# How a nanobody fits a Vibrio DUF7659 family protein

The starting design was a 126-residue nanobody modelled against a DUF7659 family protein from Vibrio. Its CDR3 lay across a largely helical, partly hydrophobic surface, with CDR1 and CDR2 alongside. All structures and binding effects described here came from computational prediction, and none was measured in a laboratory.

Target sequence: MKSFQSYTQDKLRTVFKDMGAFFAFSNRQFNEARQEGVEYVALDAGLVVPKGNEQETLARLEQINKEAVSAFLKDHDKESIILDSLRNYECFYTGDISDCVDEMKGFNITEQEVMEVFFLRGTQLNDI

Starting nanobody: QVQLQESGGGLVAAGGSLRLSCAASGNIEDFVTMGWYRQAPGKERELVASINIFDGTSYADSVKGRFTISRDNAKNTVYLAMASLKPEDTAVYYCAAAEPRLSPSSSRTYEVPYYWGQGTQVTVSS

In silico complex, binder last:
Amino acid sequence: MKSFQSYTQDKLRTVFKDMGAFFAFSNRQFNEARQEGVEYVALDAGLVVPKGNEQETLARLEQINKEAVSAFLKDHDKESIILDSLRNYECFYTGDISDCVDEMKGFNITEQEVMEVFFLRGTQLNDI
Amino acid sequence: QVQLQESGGGLVAAGGSLRLSCAASGNIEDFVTMGWYRQAPGKERELVASINIFDGTSYADSVKGRFTISRDNAKNTVYLAMASLKPEDTAVYYCAAAEPRLSPSSSRTYEVPYYWGQGTQVTVSS
Repeated sequence: MKSFQSYTQDKLRTVFKDMGAFFAFSNRQFNEARQEGVEYVALDAGLVVPKGNEQETLARLEQINKEAVSAFLKDHDKESIILDSLRNYECFYTGDISDCVDEMKGFNITEQEVMEVFFLRGTQLNDI
Repeated sequence: QVQLQESGGGLVAAGGSLRLSCAASGNIEDFVTMGWYRQAPGKERELVASINIFDGTSYADSVKGRFTISRDNAKNTVYLAMASLKPEDTAVYYCAAAEPRLSPSSSRTYEVPYYWGQGTQVTVSS
């Protein structure tokens, strides 16, 4: 099963390069890594972009996401997508599916559908 | 498949210098951030230095002014020049390369170190 990241990584790199975007998680990181003479705007999750690029960056990210979600759903069945996410978030270990449920919203996969896979495959793991 | 290979570690006297190298087997342009991490015995792995695709750098406070990260895209290699080494710098040093990730539910991006080298030991004697 190809990861969701494989559908987005090249396009994200291009957006970051074209837009001048980078990550900073503190004022010190930002001030050390920035280009002098460039004004920046902070976006979500530590992403910063040069002022004036914020709307285009967000629009390109949204378009990349729409295309990647469509391609991912075309290439993989729903149960495989849910199971991969449950494993990625270690849900069978923790018993907490909330991160998986939140991610699955991007694929129009319901909490009920996640719960059904979780309990079915959790029973199989416990039968080992 | 990208592999990262560190070299240049070893034993050095306090006040000495070393240069670590991280050669990538794949295309280094696939990463928006590369960095050096270290882990001393009994401690958590910590970020030491990072460099982005615009050559913007950042350093841990404990190494600022003594360590310099750089990269050579033609050689597909990232370097860590370490000067004025202290016994506290003794650790296994790891090269890491990060890919940005996109959340399918929010269209938000975040950065996670994704590929790791095997590590190289740096030991600074007092």

Numbering runs sequentially along each chain and follows no antibody scheme. In CDR3, the binder's P100 rested on target L12 and F16, while binder P104 reached target F4, E103 and F107. In CDR2, I53 and F54 covered target F16, K17 and G20. Salt bridges joined binder D30 to target R13, binder K64 to target E32, and binder R108 to target D44.

## CDR1 and the target's aromatic patch

The first variant swapped T to L at position 33, and predicted affinity increased greatly. This CDR1 threonine had no steady partner, whereas leucine settled against target F25. Binder V32 also picked up target F23, and the framework's L47 met target Q29. Covering an aromatic ring with a nonpolar side chain probably explained the gain. The variant became the working design, and L33 was carried forward.

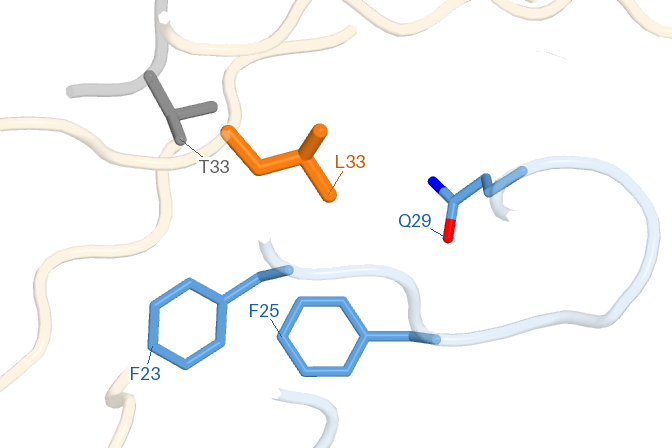
T to L at position 33, with the old side chain in gray, the new one in orange, and target F23, F25 and Q29 in blue. Throughout, dashed lines are the polar contacts of just the one model drawn; only those that persist from model to model count as bonds in the text.

P to K at position 100 was predicted to be severely damaging. In the working design, this CDR3 proline lay against target F16 and F23. Lysine kept F23 and made a backbone hydrogen bond to target Q9, but it left F16, and binder V112 and Y114 lost contacts with the target's phenylalanines. A charged side chain seemed poorly suited to such a greasy patch, so proline stayed.

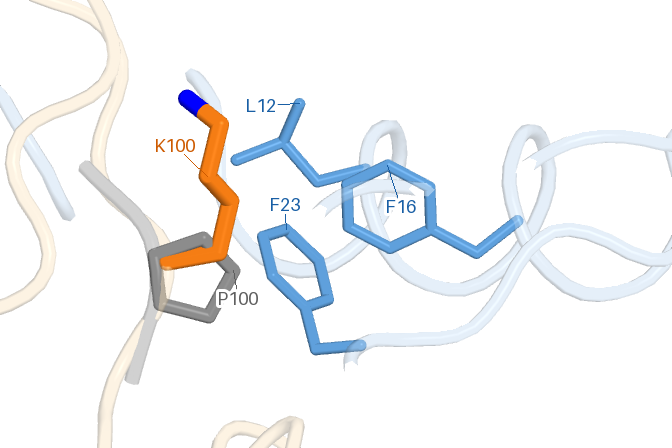
P to K at position 100, beside target L12, F16 and F23.

## The three loops around the patch

Combining F to N at position 54 with P to R at position 104 was computed to be unfavorable. F54 had leaned on target K17, G20 and F22, while asparagine found no lasting contact. Arginine formed a salt bridge with target E103 but gave up the proline's contacts with target F4 and F107. Both swaps removed nonpolar packing, so either could have been responsible, and neither was kept.

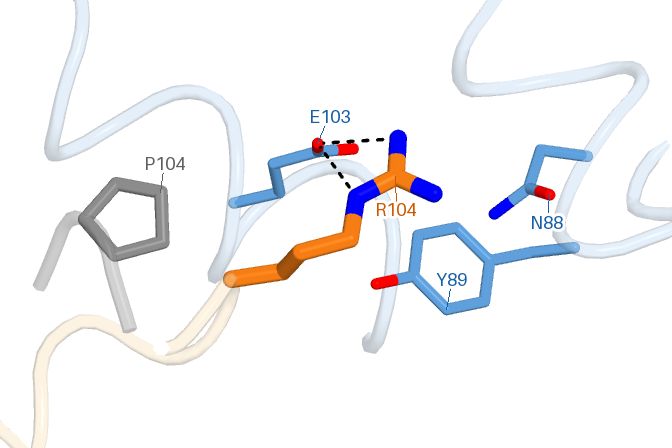
P to R at position 104 near target N88, Y89 and E103, with the old binder overlaid on the new pose.

With L to N at position 33, predicted affinity decreased sharply. Asparagine no longer engaged target F25 and only grazed target Q29, which also lost its contacts with binder L47 and S50. Because asparagine is close to leucine in size, the result suggested that this site depended on nonpolar character.

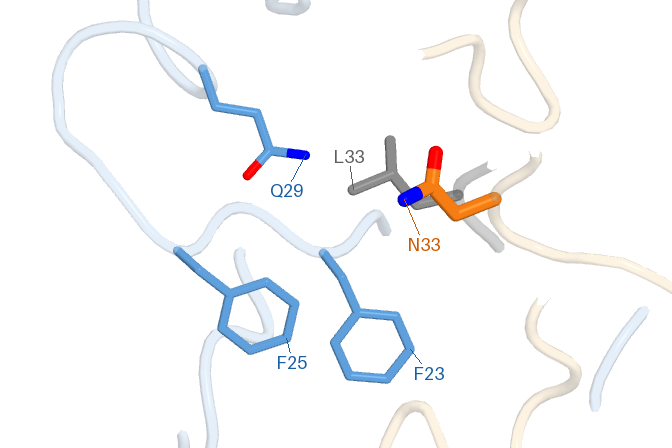
L to N at position 33, shown with target F23, F25 and Q29.

Y to F at position 110 was predicted to be tolerated, with essentially no change. Removing the hydroxyl from this CDR3 residue cost a hydrogen bond to the backbone of target D44. The ring exchanged target D44 and A45 for L12 and F16, while staying against the target's F23, L47 and L61. The new hydrophobic packing may have offset the missing bond. The working design retained tyrosine.

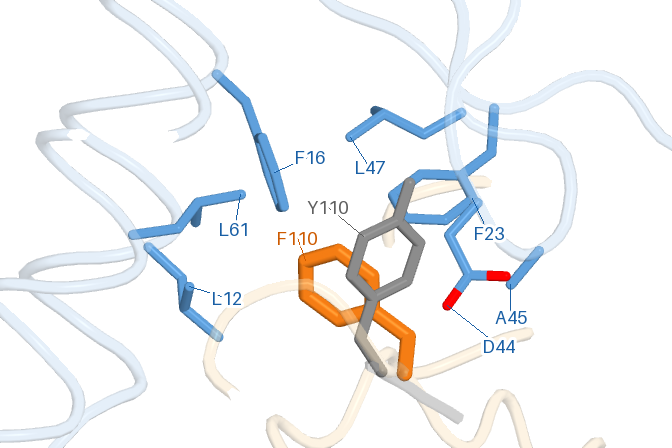
Y to F at position 110, among target L12, F16, F23, D44, A45, L47 and L61.

The next swap, L to F at position 33, was computed to be unfavorable. Phenylalanine still touched target F25, but binder L47 and S50 again parted from target Q29. Hydrophobicity alone was apparently not enough, and the larger, flat ring may have kept neighboring residues from seating against the target.

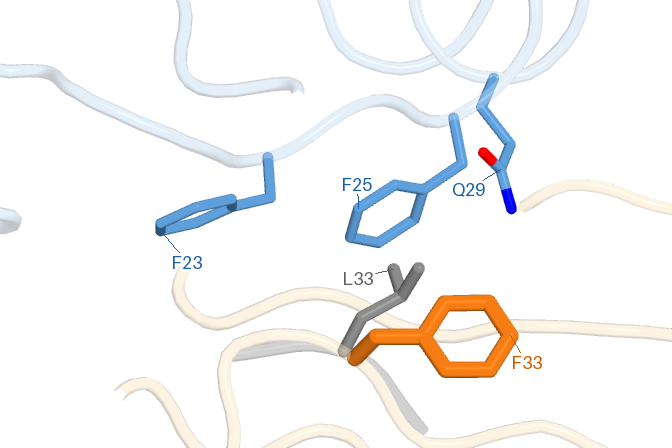
L to F at position 33, next to target F23, F25 and Q29.

## The CDR3 tip and position 33

Swapping S to Q at position 103 together with S to L at position 107 left predicted affinity about the same. S103 had made a backbone hydrogen bond to target N65, and S107 had rested on target E62 and N65. The glutamine merely brushed N65, and the leutine-sized replacement at 107 barely reached target D102. A new salt bridge between binder D61 and target R28 may have compensated. Both serines remained in the working design.

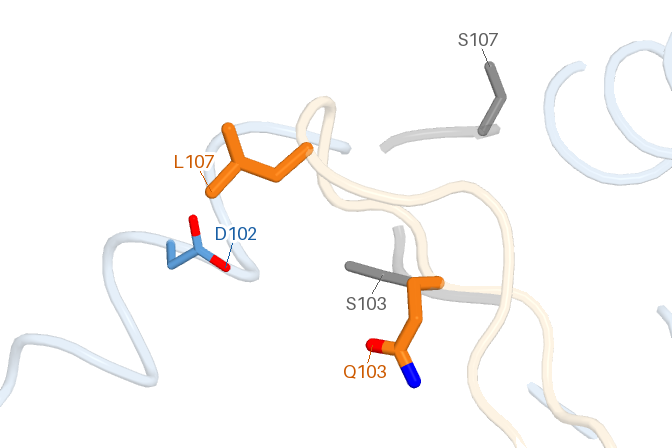
S to Q at position 103 and S to L at position 107, with target D102 drawn and the old binder overlaid on the new pose.

L to G at position 33, paired with R to A at position 108, was predicted to be damaging. Glycine had no side chain to cover target F25, and alanine lost the arginine's faint contact with target D44. The other swaps at position 33 made the missing leucine the likelier cause, although this variant did not separate the two.

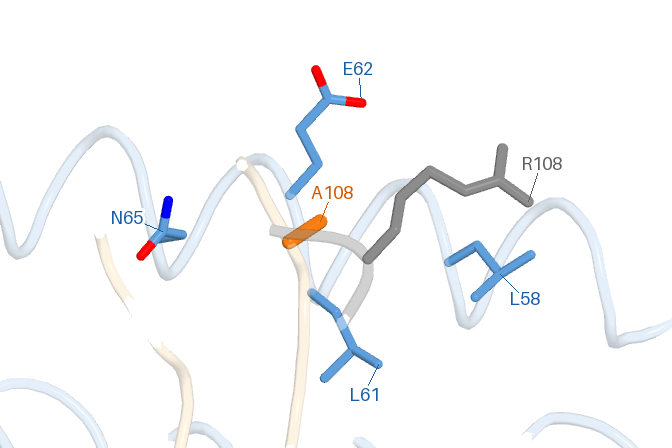
R to A at position 108, with target L58, L61, E62 and N65.

## CDR2 and the surface around target F16

Predicted affinity decreased after swapping F to D at position 54. Aspartate held none of the ring's contacts with target K17, G20 and F22, and neighboring binder I53 came off target F16. Despite the nearby lysine, no salt bridge formed. This part of the target appeared to favor a broad nonpolar surface over a complementary charge.

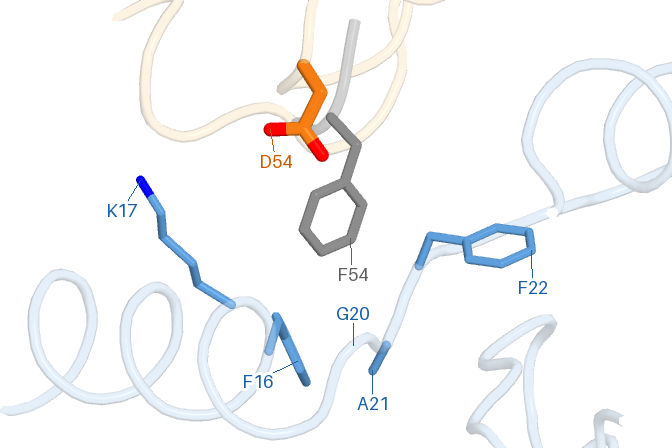
F to D at position 54, beside target F16, K17, G20, A21 and F22.

A variant carrying S to R at position 58 and P to I at position 100 was computed to be strongly unfavorable. The CDR2 serine had fitted against target Q29 and E32 and hydrogen bonded to the glutamate. Arginine bonded to the E32 backbone instead and lost Q29. Isoleucine preserved the proline's contacts with target F16 and F23, though binder V32 and I53 both left F16. Either bulkier side chain could have disturbed the fit.

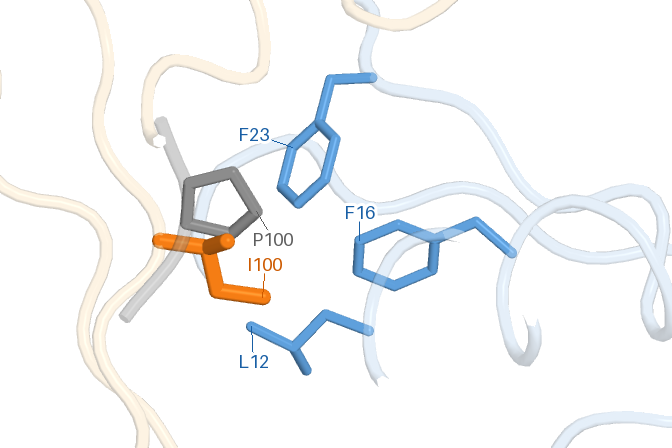
P to I at position 100, shown with target L12, F16 and F23.

F to Y at position 54 was predicted to be damaging. Tyrosine hydrogen bonded to the backbone of target F16 and A21 and lay against A21 and F22, but it lost the packing on K17 and G20. Binder I53 also separated from target F16. Accommodating the hydroxyl may have shifted the ring at a cost that the new bonds did not repay.

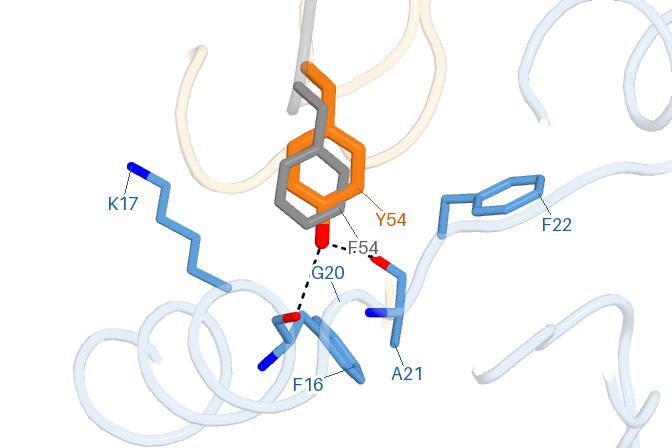
F to Y at position 54, near target F16, K17, G20, A21 and F22.

When F to L at position 54 was joined by S to R at position 58, predicted affinity decreased steeply. The complex could not be modelled reliably, so there were no new contacts to explain the result. The swaps had replaced both the ring on target K17, G20 and F22 and the serine bonded to target E32. CDR2 stayed as it was.

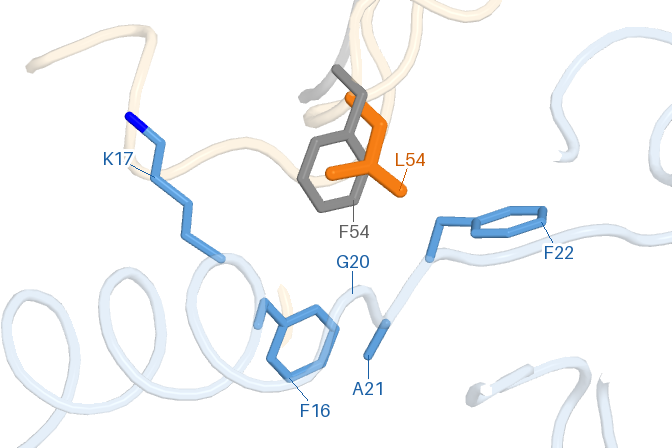
F to L at position 54, with target F16, K17, G20, A21 and F22.

## CDR3 and CDR1 along the target's helices

S to P at position 107 was computed to be roughly neutral and was not carried forward. Proline sat against target E62 and N65, just as serine had. Together with the earlier leucine variant, this suggested that the serine hydroxyl contributed little.

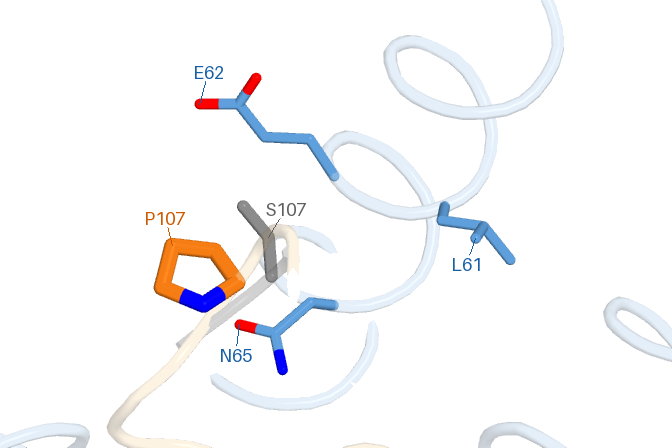
S to P at position 107, alongside target L61, E62 and N65.

D to Y at position 30 with S to R at position 58 was predicted to be highly damaging. D30 had formed a hydrogen bond to target Q9 and a salt bridge to target R13, but this variant gave no trustworthy placement for comparison. Every variant containing R58 fared very poorly, which cast suspicion on the arginine, although it was never tested alone.

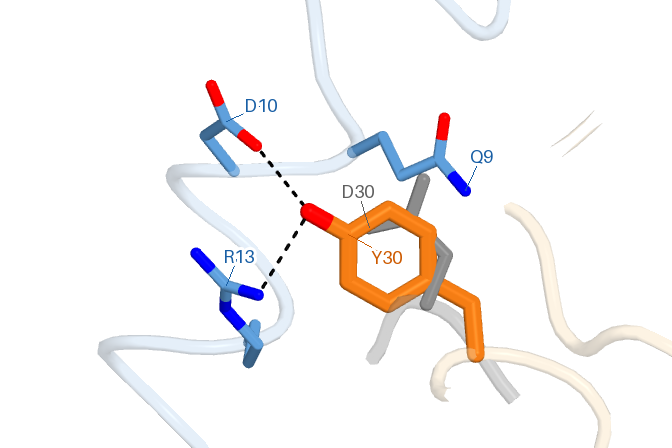
D to Y at position 30, beside target Q9, D10 and R13.

D to N at position 30 with P to Y at position 100 was predicted to be advantageous. Asparagine gave up the salt bridge but hydrogen bonded to target Q9 and R13, and it removed a negative charge close to target D10. Tyrosine kept the proline's partners, target F16 and F23, and added L12 and A45. Binder A98 also reached target F25, while binder Y110 lost its bond to the D44 backbone. Reduced repulsion, fuller packing or both could have accounted for the gain, and both swaps entered the working design.

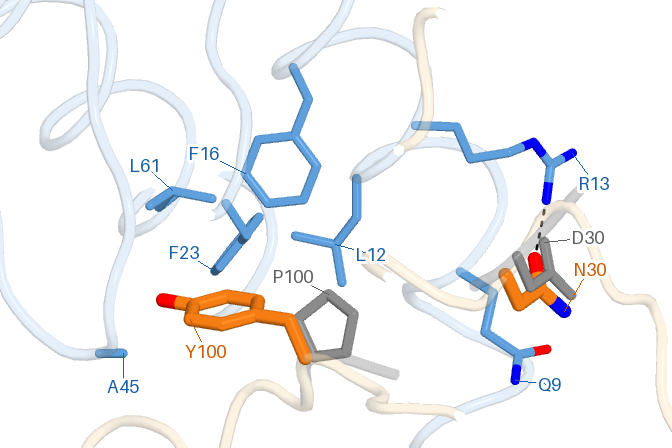
D to N at position 30 and P to Y at position 100, among target Q9, L12, R13, F16, F23, A45 and L61.

## The whole interface

The best design overall carried N30, L33 and Y100. It was computed to be far more favorable than the start, and its interface was predicted with confidence.

Final nanobody: QVQLQESGGGLVAAGGSLRLSCAASGNIENFVLMGWYRQAPGKERELVASINIFDGTSYADSVKGRFTISRDNAKNTVYLAMASLKPEDTAVYYCAAAEYRLSPSSSRTYEVPYYWGQGTQVTVSS

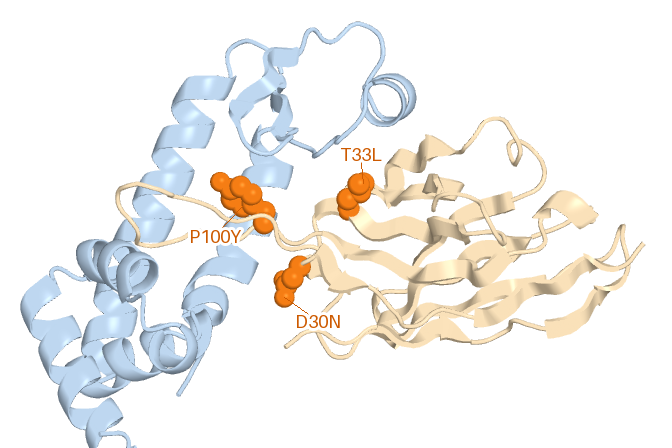
The final complex, with the target in pale blue, the binder in pale orange, and the side chains that differ from the start as orange spheres.

The predictions favored a binder that covered the target's phenylalanines with well-fitted nonpolar groups. That meant leucine at position 33 on target F25, phenylalanine at 54 against target K17 through F22, and tyrosine at 100 across target L12, F16, F23 and A45. The tyrosine was tested only alongside a neutral, hydrogen-bonding asparagine at 30. Around this core, binder L102 and P104 supplied further packing, a small polar serine at 58 met target E32, and positions 103, 107 and 110 accepted the swaps tried.

The predictions disfavored polar or aromatic replacements for L33, a charge or an added hydroxyl at 54, and lysine at 100. On the evidence of paired swaps only, they also argued against glycine at 33 and against arginine at 104 and especially at 58.